# A nanobody against the strand face of a LytTR-type domain

The chemical problem at this site is to cover a nonpolar patch while accommodating the charges around it. The target is an HTH LytTR-type domain-containing protein from Eubacteriales, and the binder is a 125-residue nanobody, numbered sequentially along its chain. Every structure and binding outcome here comes from computation rather than experiment.

Target sequence: MMVDMNVGYLPIVTKACTTRVRISDVMMISRNYRKLEIKAESGDFQYYEKLDNIAGCLGRQFYRCSDGIIINFEKVECMKQQSITFSNGCRVELGRDCYLKARKAFTQYLNEQFQQYFR

Starting nanobody: QVQLQESGGGLVQAGGSLRLSCAASGHTFDDPSMGWFRQAPGKEREFVGAINYRIRFFSYADSVKDRFTISRDNAKNTVYLEMNNLKPEDTAVYYCAARTSSNGNFPNPDNADYWGQGTQVTVSS

Co-folded model of the target and the binder:
């Protein structure tokens, strides 16, 4: 299957502007009622959108640790003390249950990448 | 309709610590991002750090990460900046800022909707 020219960006359309954010730059996506909040290395974005409408283009590196939070494992530097630190130094604090599930999933993600390396 | 009031500034020796407070009054924010900026004489206002306290997401300027910590007391509607291991180059007027608009780079001061009056921090060597 050929690579789609639109793969890799999310369009952000608001009343004030139309822009895009590179998906690989996204650290975290959160839902706030009818809006999505995008925390990316390129900036913060908030716009009206359903998570289900964009979930299919996010790829394997994105993990949904609760109904309203998605983490990009490729941007995670470490997880400790109920916090996730991203490569650029940004940090998010999670509730205990969400954190434990995310850390377990991140460990599995890293193990799968390590095994892929030795094939 | 939102008012931000900083406090806690003062004179401190290098290596010391100081805690700034920013009390917010008036309107509560749907997507509350609050941050700290600082401005030394003759320099442009620069980003120090920010919190989106709904999702507990923190960001810091490279020059202050590992030394400064932002926190919030929801009951008092107050954001704090804990500054440790202070250096003379940290001397500046520190401003609290809030963004209620959802788009743009918060570290850019043009994207802040509300500003406090500032509090002076002076770090002596």
């Amino acid at each position: 299957m050929m690579v789609d020219m639109n793969v890799g960006y999310l369009p952000i359309v608001t009343k004030a502007c139309t822009t895009r954010v590179r998906i690989s730059d996204v650290m975290m996506i959160s839902r706030n009622y009818r809006k999505l909040e995008i925390k990316a290395e390129s900036g913060d974005f908030q716009y009206y959108e359903k998570l289900d409408n964009i979930a299919g283009c996010l790829g394997r590196q994105f993990y949904r640790c609760s109904d309203g939070i998605i983490i990009n494992f490729e941007k995670v530097e470490c997880m400790k003390q109920q916090s996730i630190t991203f490569s650029n130094g940004c940090r998010v604090e999670l509730g205990r249950d969400c954190y434990l599930k995310a850390r377990k999933a991140f460990t599995q993600y890293l193990n799968e990448q390590f095994q892929q390396y030795f094939r | 309709q939102v008012q931000l009031q900083e406090s806690g500034g003062g004179l401190v020796q290098a290596g010391g610590s100081l805690r700034l407070s920013c009390a917010a009054s008036g309107h509560t924010f749907d997507d509350p991002s609050m941050g700290w900026f600082r401005q030394a004489p003759g320099k442009e206002r620069e980003f120090v750090g920010a919190i989106n306290y709904r999702i507990r997401f923190f960001s810091y300027a490279d020059s202050v990460k590992d030394r400064f910590t932002i926190s919030r007391d929801n009951a008092k509607n107050t954001v704090y900046l804990e500054m440790n291991n202070l250096k003379p180059e940290d001397t500046a007027v520190y401003y609290c800022a809030a963004r209620t608009s959802s788009n743009g780079n918060f570290p850019n001061p043009d994207n802040a909707d509300y500003w406090g009056q500032g509090t002076q921090v002076t770090v002596s060597s």

The site lies mostly on strands, where target Met28, Phe86, Cys90 and Val92 sit near Glu37, Lys39, Asp44, Arg91 and Glu93. In the starting model, the binder's CDR2 pairs its backbone with the target's strand at Arg91 and Glu93, while CDR3 lies against Asp44 and Gln46. Each variant is made from the running best and compared with it.

## The CDR2 strand and the CDR3 loop

Binding after Arg56 to Ser, in CDR2, is predicted to be far weaker. Binder Arg56 makes a backbone hydrogen bond with target Glu93, rests against it and forms a salt bridge with it. The Ser variant has no reliable bound model. Serine could still offer the backbone bond, so the likely cost is side-chain length, positive charge or both.

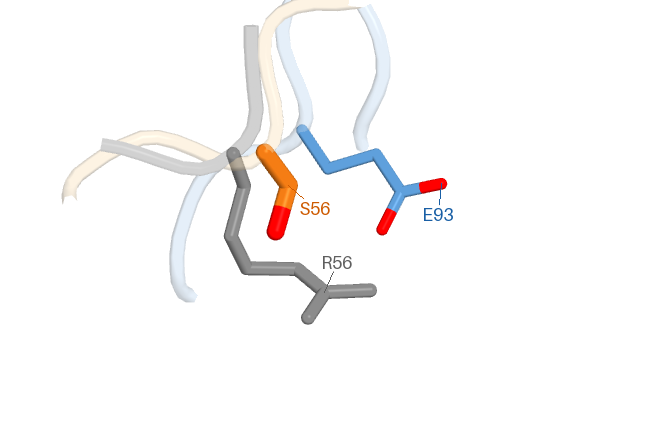
Arg56 to Ser beside target Glu93, overlaid on the earlier pose, with the old side chain gray, the new one orange and target residues blue. The close-ups each come from a single predicted structure, whose polar contacts are dashed; the discussion ignores those that don't recur across predictions.

Provided Asp30 to Ser, Arg56 to Trp, Gly104 to Leu and Asn105 to Ser are present, the binder's hold is expected to loosen sharply. Beforehand, Asp30 in CDR1 only grazes target Asn32, while in CDR3 Gly104 bonds to the backbone of target Asp44 and Asn105 rests on target Gly43. No convincing pose emerges afterward. Removing the positive charge beside Glu93 again is suspect, but these edits cannot be judged separately.

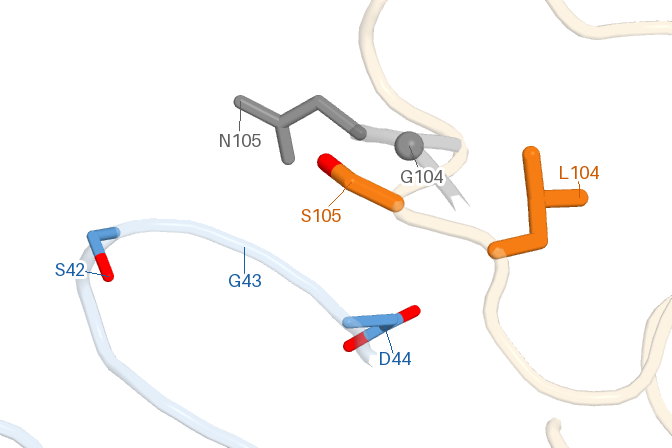
Asn105 to Ser and Gly104 to Leu, overlaid on the earlier pose, with target Ser42, Gly43 and Asp44.

Compared with the running best, the binder carrying Ser59 to Glu and Gly104 to Ala shows essentially no change in predicted affinity. Glu59, in CDR2, lies more fully against target Cys90 than serine does, but brings a negative charge near target Asp44. Ala104 loses the backbone bond to Asp44, and binder Phe57 slips off target Val92. These changes may cancel, or each may matter little.

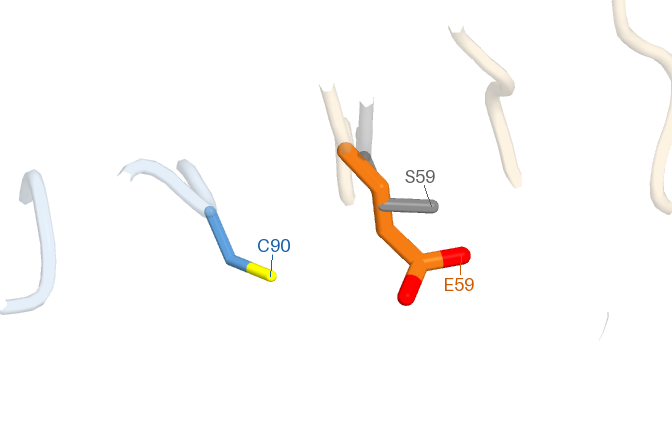
Ser59 to Glu beside target Cys90.

## The patch around target Met28

The modelled interface after Asp31 to Ser, Ile55 to Val, Phe57 to Tyr and Ser102 to Gln is much less stable. In the running best, binder Asp31 hydrogen-bonds to target Gln46, Ile55 covers Met28 and Ser30, and Ser102 has no lasting contact. Phe57 nestles among target Met28, Lys39, Phe86, Cys90 and Val92. The variant cannot be placed with confidence. Burying a tyrosine hydroxyl in that mostly nonpolar pocket could be costly, though this edit is not isolated.

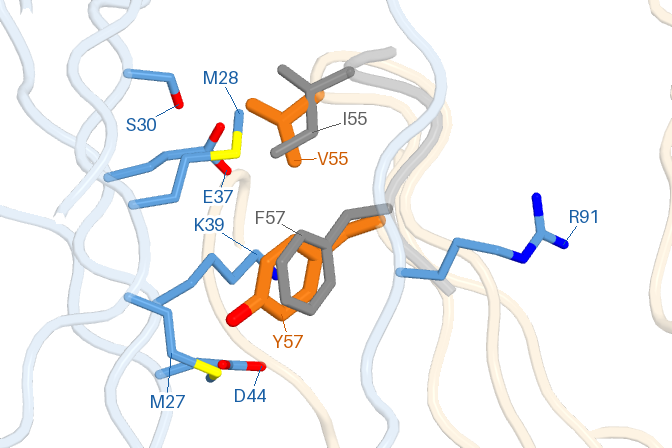
Phe57 to Tyr and Ile55 to Val, overlaid on the earlier pose, with target residues including Met27, Met28, Ser30 and Lys39.

With Ile55 to Val alone, the binder's predicted hold is about unchanged. The shorter side chain keeps target Met28 and gives up Ser30, while binder Asp31 gains a hydrogen bond to target Asn32. Valine therefore seems unlikely to explain the previous variant's loss by itself.

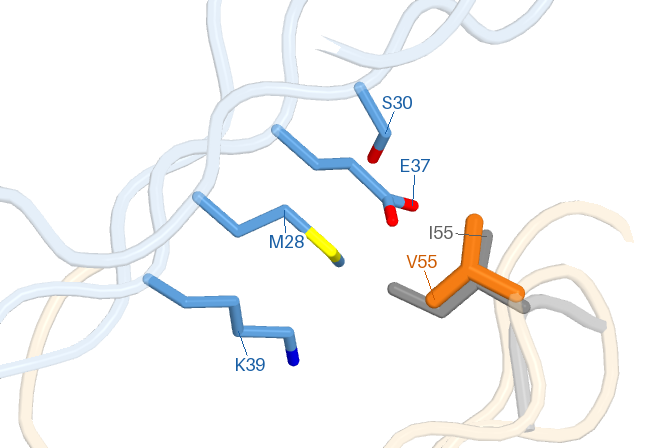
Ile55 to Val with target Met28, Ser30, Glu37 and Lys39.

## CDR2 and the charged rim

Introduced into the running best, Asn52 to Ser and Phe58 to Tyr produce no net change in computed binding. Ser52 loses the hydrogen bond that asparagine makes to target Glu37. Tyr58 behaves like phenylalanine, bonding to the backbone of target Arg91 and lying against Arg91 and Glu93. The binder's CDR3 also trades contacts: Asn103 switches from target Gln46 to Lys35, and Asn105 engages Asp44 as Arg99 and Gly104 lose their bonds to it.

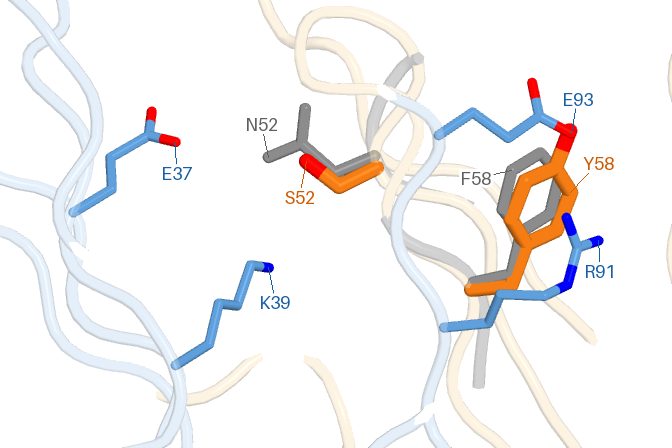
Phe58 to Tyr and Asn52 to Ser with target Glu37, Lys39, Arg91 and Glu93.

Binding after Arg54 to Leu, Arg56 to Ile, Ser59 to Gly and Gly104 to Leu is predicted to be much weaker. Binder Arg54 normally rests on target Asn32 and forms a salt bridge with Glu37, so both CDR2 arginines lose their acidic partners at once. There is no trustworthy pose to inspect. Nonpolar side chains plausibly suit these carboxylates poorly, although the other edits may contribute.

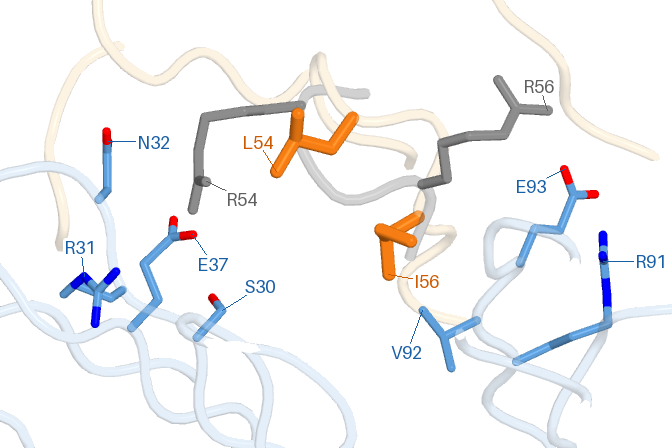
Arg56 to Ile and Arg54 to Leu, overlaid on the earlier pose, with target residues including Asn32, Glu37 and Glu93.

Provided Ser59 to Lys is the only edit, the binder's grip is expected to stay about the same. Lysine lies against target Cys90 without forming a salt bridge to Asp44, and binder Asn52 loses its bond to Glu37. Neither charge tried at position 59 brings a predicted benefit.

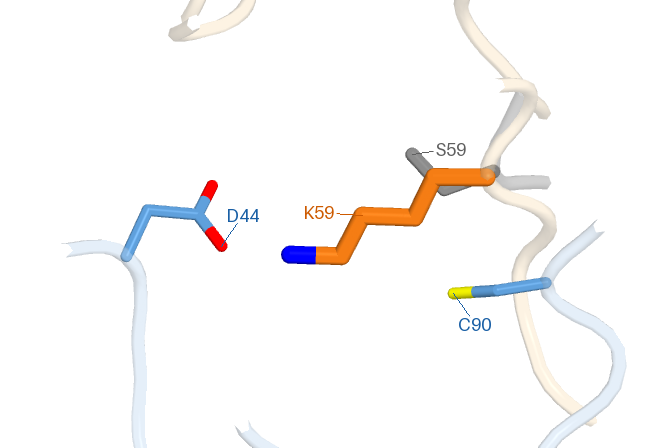
Ser59 to Lys with target Asp44 and Cys90.

Relative to the running best, the binder carrying Phe58 to Arg and Ser59 to Tyr shows a large loss of predicted affinity. The ring that lies across target Arg91 and Glu93 is gone, and a bulky one replaces the serine beside Cys90. The bound arrangement becomes uncertain, so repulsion from Arg91 and crowding near Cys90 are only possible explanations.

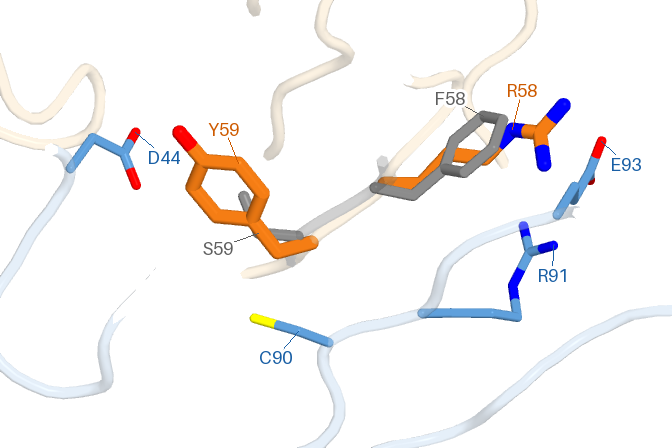
Phe58 to Arg and Ser59 to Tyr, overlaid on the earlier pose, with target Asp44, Cys90, Arg91 and Glu93.

The modelled interface after Arg56 to Lys is plausibly as stable as before. Lysine keeps the backbone bond and the packing against target Glu93, but not the salt bridge. Set beside the serine result, this suggests that a long, positive side chain matters more than that particular ion pair. The starting design remains the running best.

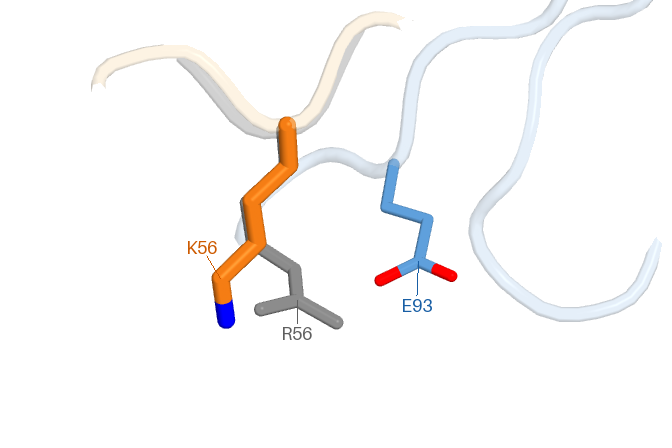
Arg56 to Lys beside target Glu93.

## The pocket and its neighboring strands

With Asn52 to Ile, Phe57 to Trp, Asn103 to Gly and Gly104 to Leu, the binder's predicted hold tightens. Trp57 keeps the pocket contacts of phenylalanine and also reaches target Met27. Leu104 exchanges glycine's backbone bond for packing against target Glu37, Asp44 and Gln46. Ile52 loses the bond to Glu37 and only brushes Lys39, and Gly103 gives up the bond to Gln46. Binder Ile55 also leaves Met28, and the Arg99 salt bridge to Asp44 disappears.

Broader packing may outweigh the lost polar contacts, though no single edit can take the credit. Leu104 also appears in earlier, weaker variants, but always alongside the removal of Arg56. All four edits are carried forward.

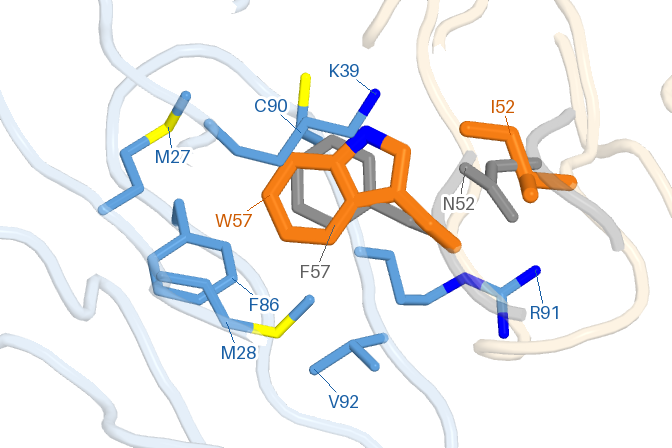
Phe57 to Trp and Asn52 to Ile with target residues including Met27, Met28, Lys39, Phe86, Cys90 and Val92.

Added to the new running best, Phe58 to Tyr and Asn111 to Asp produce a gain in computed binding. Tyr58 keeps the ring's contacts and now also hydrogen-bonds to target Glu93. Position 111, in CDR3, has no lasting target contact either way. Binder framework residue Arg72 gains a salt bridge to Glu93, and the Leu104 backbone bonds to target Lys39.

The hydroxyl is a tempting explanation, but Tyr58 makes no such bond in its earlier, neutral pairing with Ser52. Its value may depend on context, and Asp111 could act indirectly. Both edits are kept.

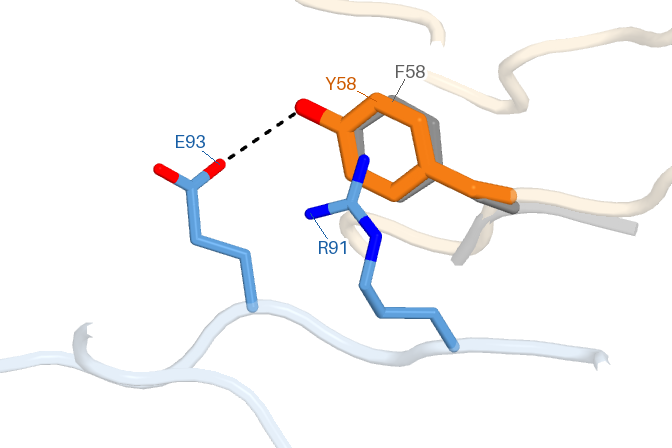
Phe58 to Tyr with target Arg91 and Glu93.

## CDR1 and the CDR2 side chains

Binding after Pro32 to Asn, in the binder's CDR1, is predicted to be stronger. Neither residue steadily touches the target, so contacts do not explain the result. Replacing proline frees the backbone and might let the loop settle differently. The edit joins the running best.

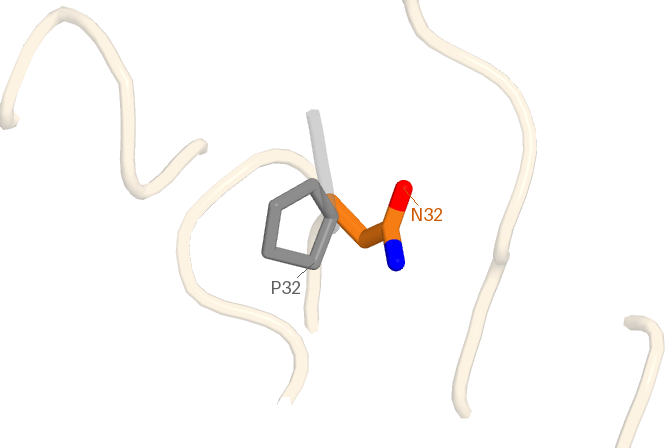
Pro32 to Asn in the binder, with no target residue close enough to be drawn.

Provided Arg54 to Ile, Ile55 to Phe, Tyr58 to Leu and Ser59 to Lys are present, the hold is expected to loosen greatly. These edits remove the salt bridge to target Glu37 and the ring over Arg91 and Glu93. They also add bulk at position 55, which by now only skims the target. No dependable pose results. Lys59 is tolerated alone in the starting design, so the other edits are likelier causes.

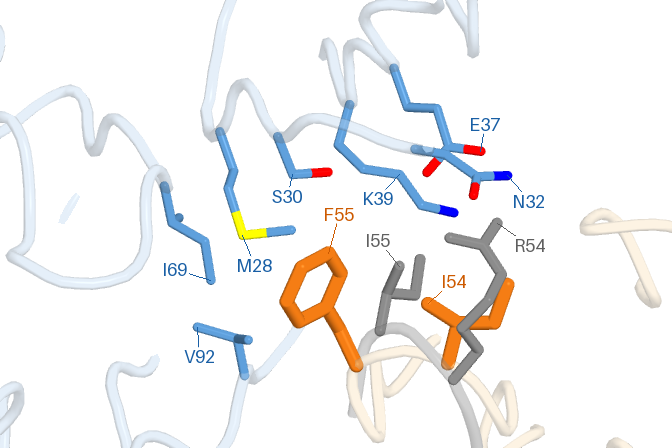
Ile55 to Phe and Arg54 to Ile, overlaid on the earlier pose, with target residues including Met28, Asn32, Glu37 and Lys39.

Against the running best, the binder carrying Tyr58 to His shows a loss of predicted affinity. Histidine keeps the backbone bond, the packing and a hydrogen bond to target Glu93, and even adds one to Arg91. The contacts therefore do not explain the drop, although a smaller, more polar ring may cover this surface less well. Tyr58 stays.

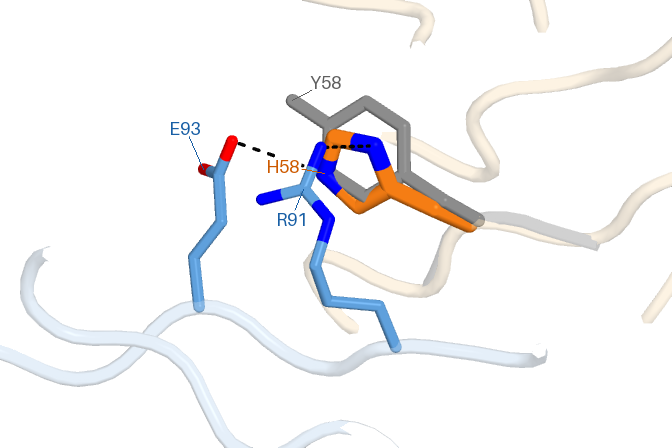
Tyr58 to His with target Arg91 and Glu93.

## What this target wants from a binder

The best design overall carries Pro32 to Asn, Asn52 to Ile, Phe57 to Trp, Phe58 to Tyr, Asn103 to Gly, Gly104 to Leu and Asn111 to Asp. It has a confidently modelled interface and is predicted to bind far better than the start.

Final nanobody: QVQLQESGGGLVQAGGSLRLSCAASGHTFDDNSMGWFRQAPGKEREFVGAIIYRIRWYSYADSVKDRFTISRDNAKNTVYLEMNNLKPEDTAVYYCAARTSSGLNFPNPDDADYWGQGTQVTVSS

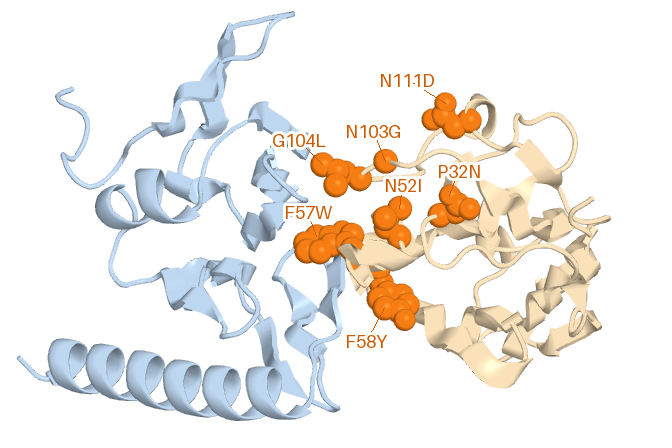
The final complex, with the target pale blue, the binder pale orange and side chains that differ from the start as orange spheres.

The predictions favor a CDR2 that pairs its backbone with target Arg91 and Glu93. Along it they favor a large aromatic at binder position 57 for the Met28 and Phe86 pocket, tyrosine at 58, arginine or lysine at 56, and Arg54 kept opposite target Glu37.

Around that core, the best model has binder Leu104 against target Glu37 and Asp44, with Asn105 bonding to Asp44. The framework contributes too: Lys65 rests on target Gly89, the Ile70 backbone bonds to Arg91, and Arg72 pairs with Glu93. Away from the interface, asparagine is favored over proline at binder position 32.

The clearest things to avoid are serine at 56 and histidine at 58. Nonpolar replacements at 54 or 56, tyrosine at 57 and loss of the ring at 58 also deserve caution, though that evidence comes only from combined edits.